# Changing a nanobody against a ribonuclease P protein

The starting design is a 126-residue nanobody (VHH) whose binding loops, the CDRs, sit across strands and neighbouring helices of its target, the ribonuclease P protein component from unclassified Elusimicrobiota. All structures and binding outcomes here are computer predictions, not measurements.

Target sequence: MKKFAFSRTARLRLKKDFEAVFAEARKTITSDLVMWHSGGDAEKKIGLMVSKKTGGAVQRNRLKRLLREAFRLSKDELKGSARLIIYPKAGCAIKNLAQARTALDTIWHKARLKK

Starting nanobody: QVQLVESGGGLVQAGGSLRLSCAASGRSLSAFALGWFRQAPGKEREIVGAISWIDDSTYYADSVRGRVTISRDYAQNTVYLQMNSLKPEDTAVYYCAANRPRLDVDISKLGNYDYWGQGTQVTVSS

This is the structural model for those sequences.
């Protein structure tokens, strides 16, 4: 059984935290993802929004896990602190960790967030 | 809280054009769906069109399709309604409305809008 490697401080958890990002966020769109991002505290943080149009609960939870793991493995490539909200589009092609990492890399480059 | 202020209404001759503006303050519009609605005297408020908060896709009511365009200026935190080929039947108070960022919300439905402007009058004379 795979342990969760996602720390408490790396996740946006409360409704007010999402609202704070949305209040000042910049938005970036790629073929697979939409991302809102703003400045944050000292940690890099991710929140996920996955629409019911993406699939059933099992499929949505799997996609969330893939994106969280991709973030954990790739977040050191990001400049400074950042608060991110990621929305995978209904037709996104992400099926595995490698694809999730590529999708994050693509949108981070477009948003000028990479080191 | 977001506040919405419409402007650009007025009197125009049939066949003419108007551009309405909806300026937002208090919050960035980057995460809000925006709708334009109108209410003619004695009628119920009806949708004119809307723009998605996720991908900026648009919806237009059949009565105005082909004659209106909704666009967004993120730098000015403003949404526009360009109306062309205006008809006397377009006479109404026009309202800008926004909803909170929520997944799976039908942006064409009046009941899904949380914030409303005060309205701007558009009068089209024959």

Numbering runs sequentially along each chain, without an antibody scheme. In CDR1, S30 hydrogen-bonds to the target's A25, K27 and W36, while A31 rests on target F22. In CDR2, W53 covers target F22, W36 and M49, I54 meets target V34 and Y87, and D56 forms a salt bridge with target K27, which framework Y74 also holds. In CDR3, P101 touches target F22, L103 lies against target M49 and Y87, and D104 hydrogen-bonds to target S51 and K52.

Each mutant is built from and compared with the parent sequence, the best design so far.

## P to I at position 101

Problem: What happens when P becomes I at position 101, in CDR3?

Solution: Predicted affinity holds steady, and P101 stays. Both side chains are nonpolar and lean on target F22, so either seems to suit that ring. The nanobody's I54 loses touch with target V34 at no evident cost.

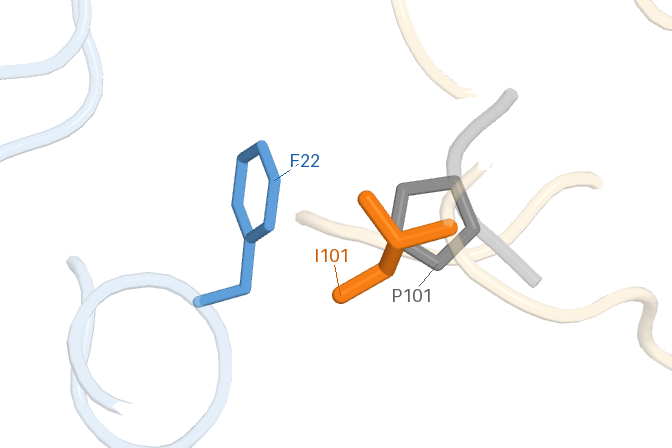
P to I at position 101 beside target F22, with the old side chain gray, the new one orange and the target blue. Throughout, dashed lines are the polar contacts of just the one model drawn; the text goes by what most predictions agree on, which may be fewer bonds.

## K to R at position 109

Problem: Does changing K to R at position 109, in CDR3, matter?

Solution: Predicted affinity is about the same, so K109 remains. The positive charge is conserved, and neither residue has a lasting contact with the target.

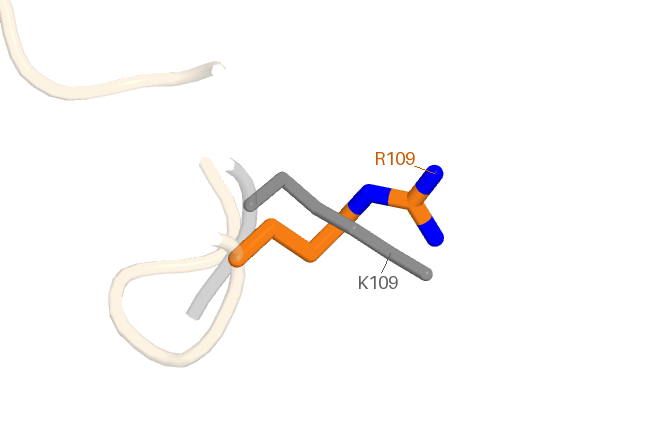
K to R at position 109, with no target residue near enough to draw.

## L to A at position 103

Problem: What follows from L to A at position 103, in CDR3?

Solution: Predicted affinity hardly moves, and the parent sequence stands. Leucine reaches target M49 and Y87, whereas the shorter alanine keeps only M49. Its reach to Y87 appears dispensable here.

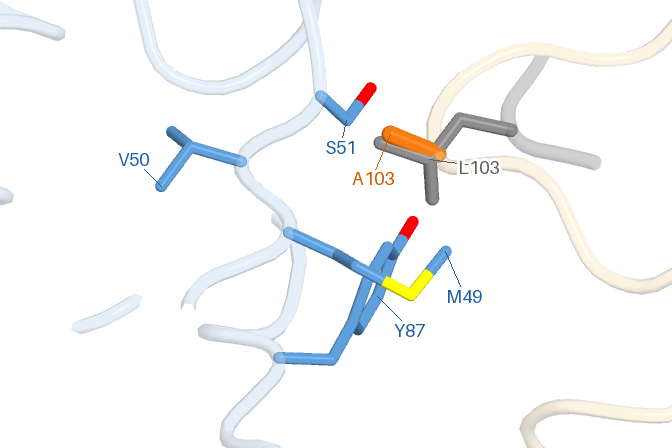
L to A at position 103, with target M49, V50, S51 and Y87.

## D to V at position 104

Problem: How does D to V at position 104, in CDR3, fare?

Solution: Predicted affinity decreases, so D104 stays. Aspartate hydrogen-bonds to target S51 and the backbone of K52, which valine's hydrocarbon side chain cannot do. The mutant has no reliable placement on the target, so its contacts are unknown.

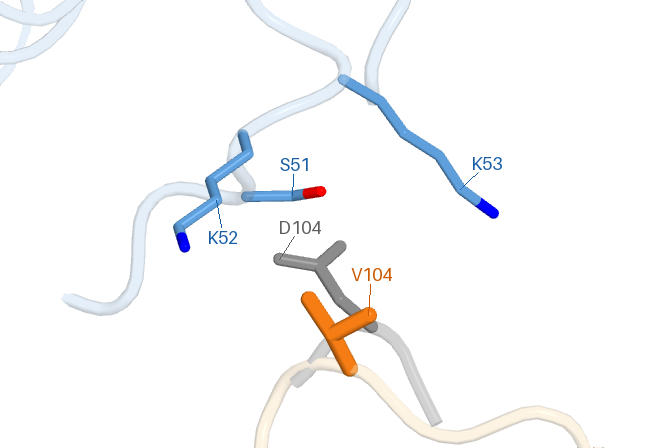
D to V at position 104, overlaid on the parent's pose, with target S51, K52 and K53.

## D to L at position 104

Problem: What does D to L at position 104 do?

Solution: Predicted affinity decreases sharply, and the change is dropped. Again the pose is uncertain. Both nonpolar replacements give up the carboxylate, suggesting that the site at target S51 and K52 needs a hydrogen-bond acceptor.

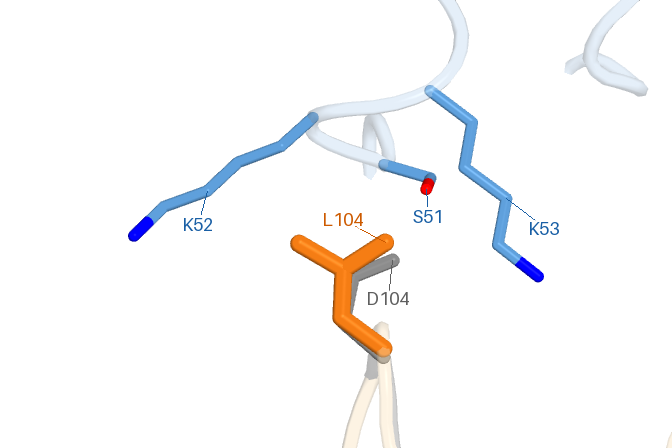
D to L at position 104, overlaid on the parent's pose, with target S51, K52 and K53.

## N to S at position 99

Problem: What is the effect of N to S at position 99, in CDR3?

Solution: Predicted affinity increases, and this mutant becomes the parent sequence. Neither residue engages the target consistently, so contacts do not explain the gain. The smaller serine may help the loop settle.

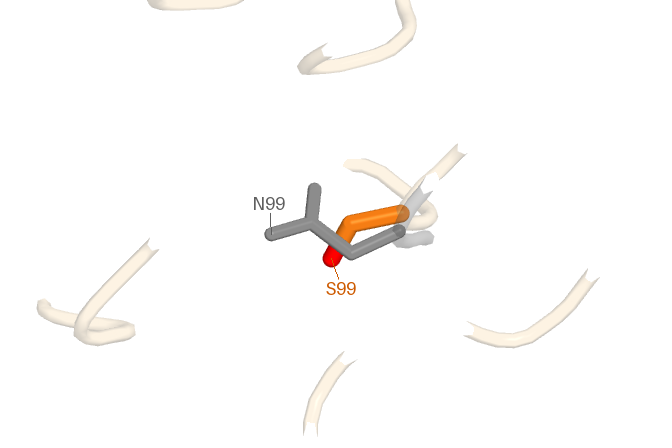
N to S at position 99, with no target residue near enough to draw.

## S to Y at position 52

Problem: What comes of S to Y at position 52, in CDR2?

Solution: Predicted affinity decreases, leaving S52 in place. Neither residue holds the target directly. The nanobody's I54 gains target W36, but its L103 loses target M49 and V50. The added ring, next to the bulky W53, may disturb how the loops sit.

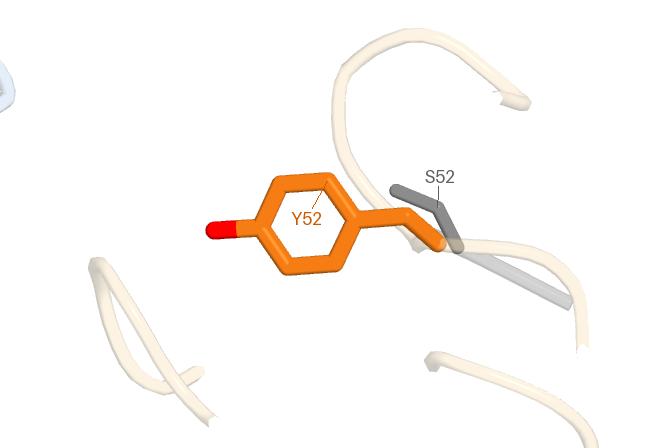
S to Y at position 52, with no target residue near enough to draw.

## I to L at position 54

Problem: How does the design respond to I to L at position 54, in CDR2?

Solution: There is no real shift in predicted affinity, and I54 is retained. Leucine keeps the contact with target Y87 and adds W36, but the two similarly sized hydrophobic residues seem to serve equally well.

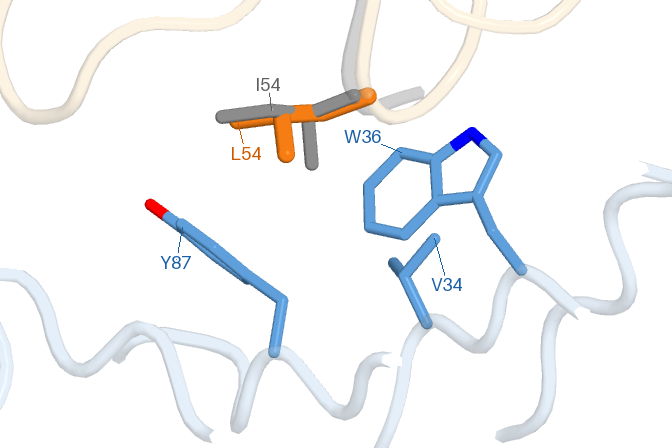
I to L at position 54, with target V34, W36 and Y87.

## W to L at position 53

Problem: What results from W to L at position 53, in CDR2?

Solution: Predicted affinity increases, and L53 joins the parent sequence. Leucine gives up tryptophan's contacts with target F22, W36 and M49 but keeps its backbone hydrogen bond to K27. Target W36 now takes a new hydrogen bond from the nanobody's S30 and rests against its A31 and I54. Removing the large ring probably lets these neighbours fit better.

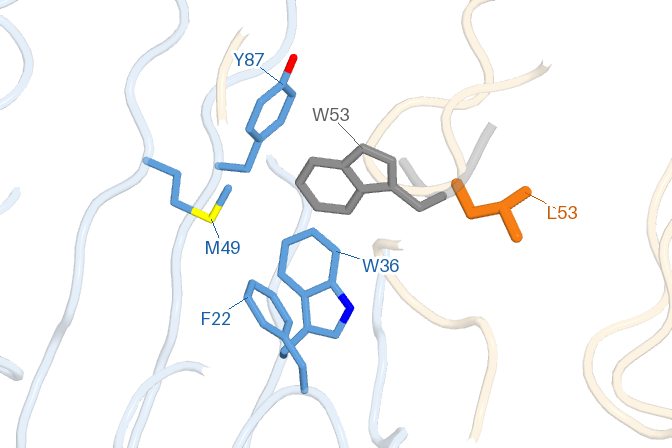
W to L at position 53, with target F22, W36, M49 and Y87.

## S to Y at position 52, beside L53

Problem: How does S to Y at position 52 fare in the present parent sequence?

Solution: This time predicted affinity increases, and Y52 is carried forward. Serine stays clear of the target, while tyrosine just grazes target K53 and Y87, which explains little. The two backgrounds differ only at nanobody position 53, so leucine there plausibly leaves room that tryptophan does not.

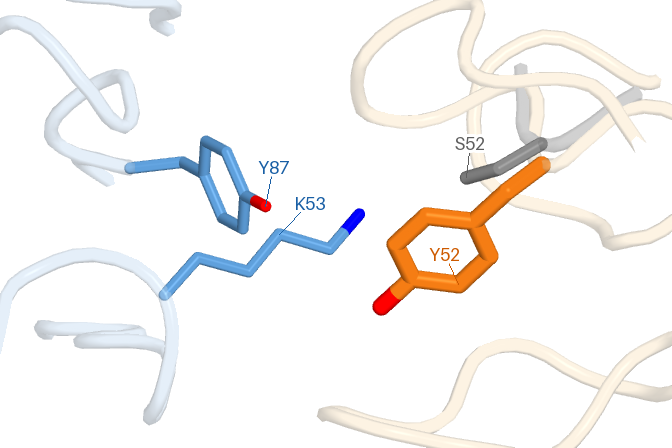
S to Y at position 52, with target K53 and Y87.

## N to T at position 112

Problem: Does N to T at position 112, in CDR3, make a difference?

Solution: Predicted affinity stays level, and the change is not adopted. Both residues are small and polar, and neither maintains contact with the target.

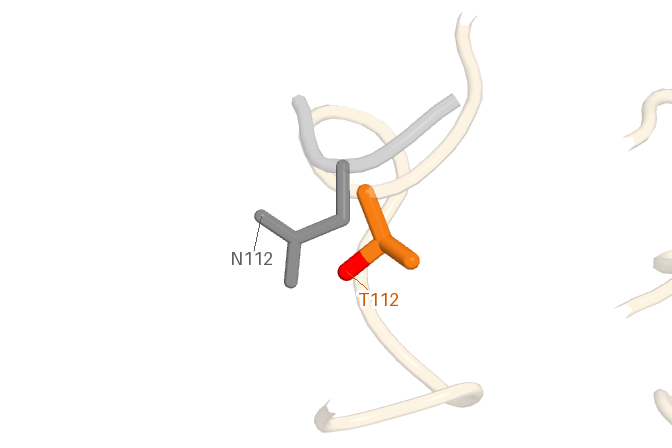
N to T at position 112, with no target residue near enough to draw.

## A to S at position 33, R to G at position 100, N to T at position 112

Problem: What happens with A to S at position 33 in CDR1, together with R to G at position 100 and N to T at position 112 in CDR3?

Solution: Predicted affinity increases, and all three enter the parent sequence. None of these positions holds the target before or after, so the effect may be indirect, perhaps through loop shape. T112 is neutral alone, but the gain cannot be assigned to any one change.

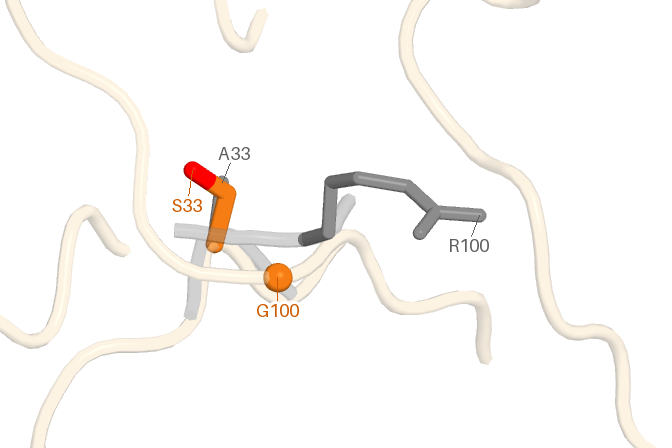
R to G at position 100 and A to S at position 33, with no target residue near enough to draw.

## Y to D at position 52, L to Y at position 53, D to Y at position 55

Problem: In CDR2, what follows from combining Y to D at position 52, L to Y at position 53 and D to Y at position 55?

Solution: A large decrease in predicted affinity leaves the parent sequence unchanged. The parent's D55 forms a salt bridge with target K53 and a hydrogen bond to Y87. Y55 loses both, merely resting on target Y87 and K89, and D52 lacks tyrosine's light touch on the target.

Y53 puts a ring back against target W36 and M49, while the nanobody's A31 loses W36 and its S30 rearranges its hydrogen bonds. Lost charge pairing and renewed crowding could both contribute, but are not tested separately.

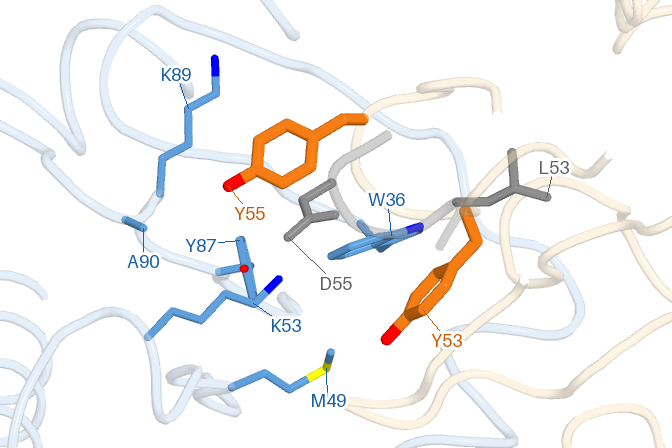
D to Y at position 55 and L to Y at position 53, with target W36, M49, K53, Y87, K89 and A90.

## S to H at position 30, S to G at position 57, P to E at position 101

Problem: How do S to H at position 30, S to G at position 57 and P to E at position 101, one in each CDR, act together?

Solution: Predicted affinity decreases steeply, and none is kept. In the parent, S30 hydrogen-bonds to target K27 and W36, S57 bonds to target K53, and P101 meets target F22. Histidine adds bulk, glycine removes a hydroxyl, and glutamate brings charge to a nonpolar contact. Any could be responsible, and the mutant's pose is too uncertain to tell.

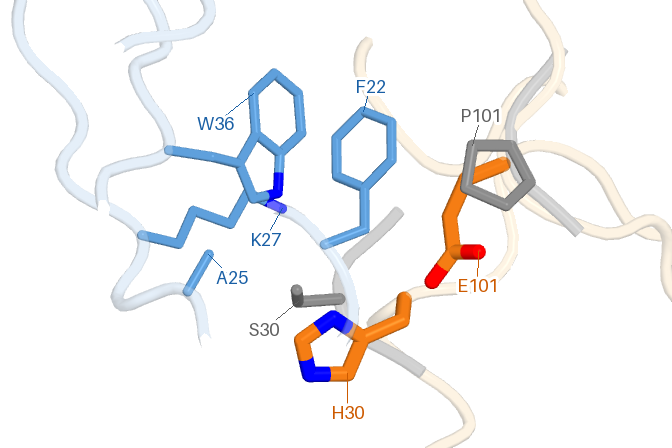
S to H at position 30 and P to E at position 101, with target F22, A25, K27 and W36.

## L to W at position 103

Problem: What is the outcome of L to W at position 103, in CDR3?

Solution: Predicted affinity decreases greatly, so L103 remains. Leucine now nestles among target M49, V50, S51 and Y87, whereas tryptophan retains only M49. The nanobody's I54 gains target M49, but its Y74 and D104 no longer lie against target K27 and K52, respectively. Since alanine is tolerated in the starting design, excess bulk is the likely cause.

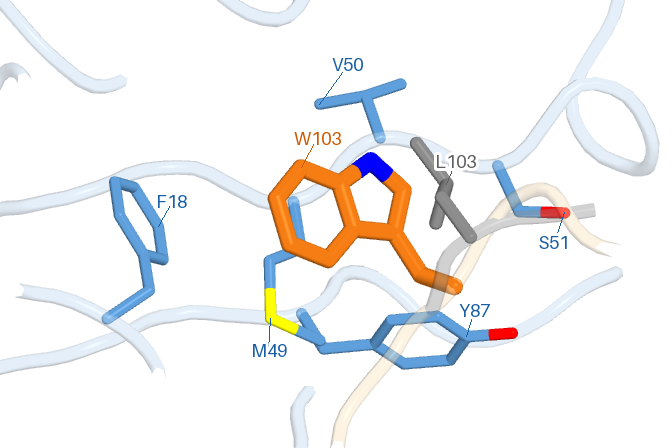
L to W at position 103, with target F18, M49, V50, S51 and Y87.

## What this target wants from a binder

The best design carries S33, Y52, L53, S99, G100 and T112. Its interface is modelled with confidence, and its predicted affinity is far above that of the start.

Final nanobody: QVQLVESGGGLVQAGGSLRLSCAASGRSLSAFSLGWFRQAPGKEREIVGAIYLIDDSTYYADSVRGRVTISRDYAQNTVYLQMNSLKPEDTAVYYCAASGPRLDVDISKLGTYDYWGQGTQVTVSS

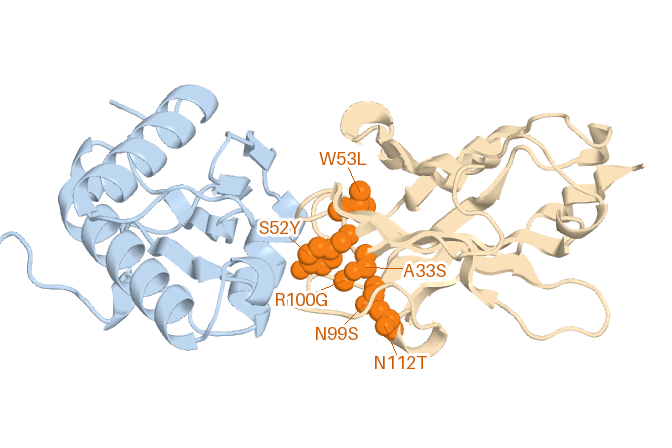
The final complex, with the target pale blue, the nanobody pale orange and the changed side chains as orange spheres.

The predictions favor modest nonpolar side chains against the target's F22, W36, M49 and Y87: A31, I or L at 54, P or I at 101, and L at 103, where A is also tolerated. They prefer leucine to tryptophan at nanobody position 53, and tyrosine at 52 once that change is made. Away from the target, they favor S99 and the combination of S33, G100 and T112.

Polar contacts surround this patch. The nanobody's D104, bonded to target S51 and K52, has the clearest support. The modelled interface also relies on S30 at target K27 and W36, Y74 and the L53 backbone at target K27, and D55 and S57 at target K53, though these bonds are not tested individually.

The predictions argue against nonpolar residues at nanobody position 104, tryptophan at 53 or 103, and tyrosine at 52 beside W53.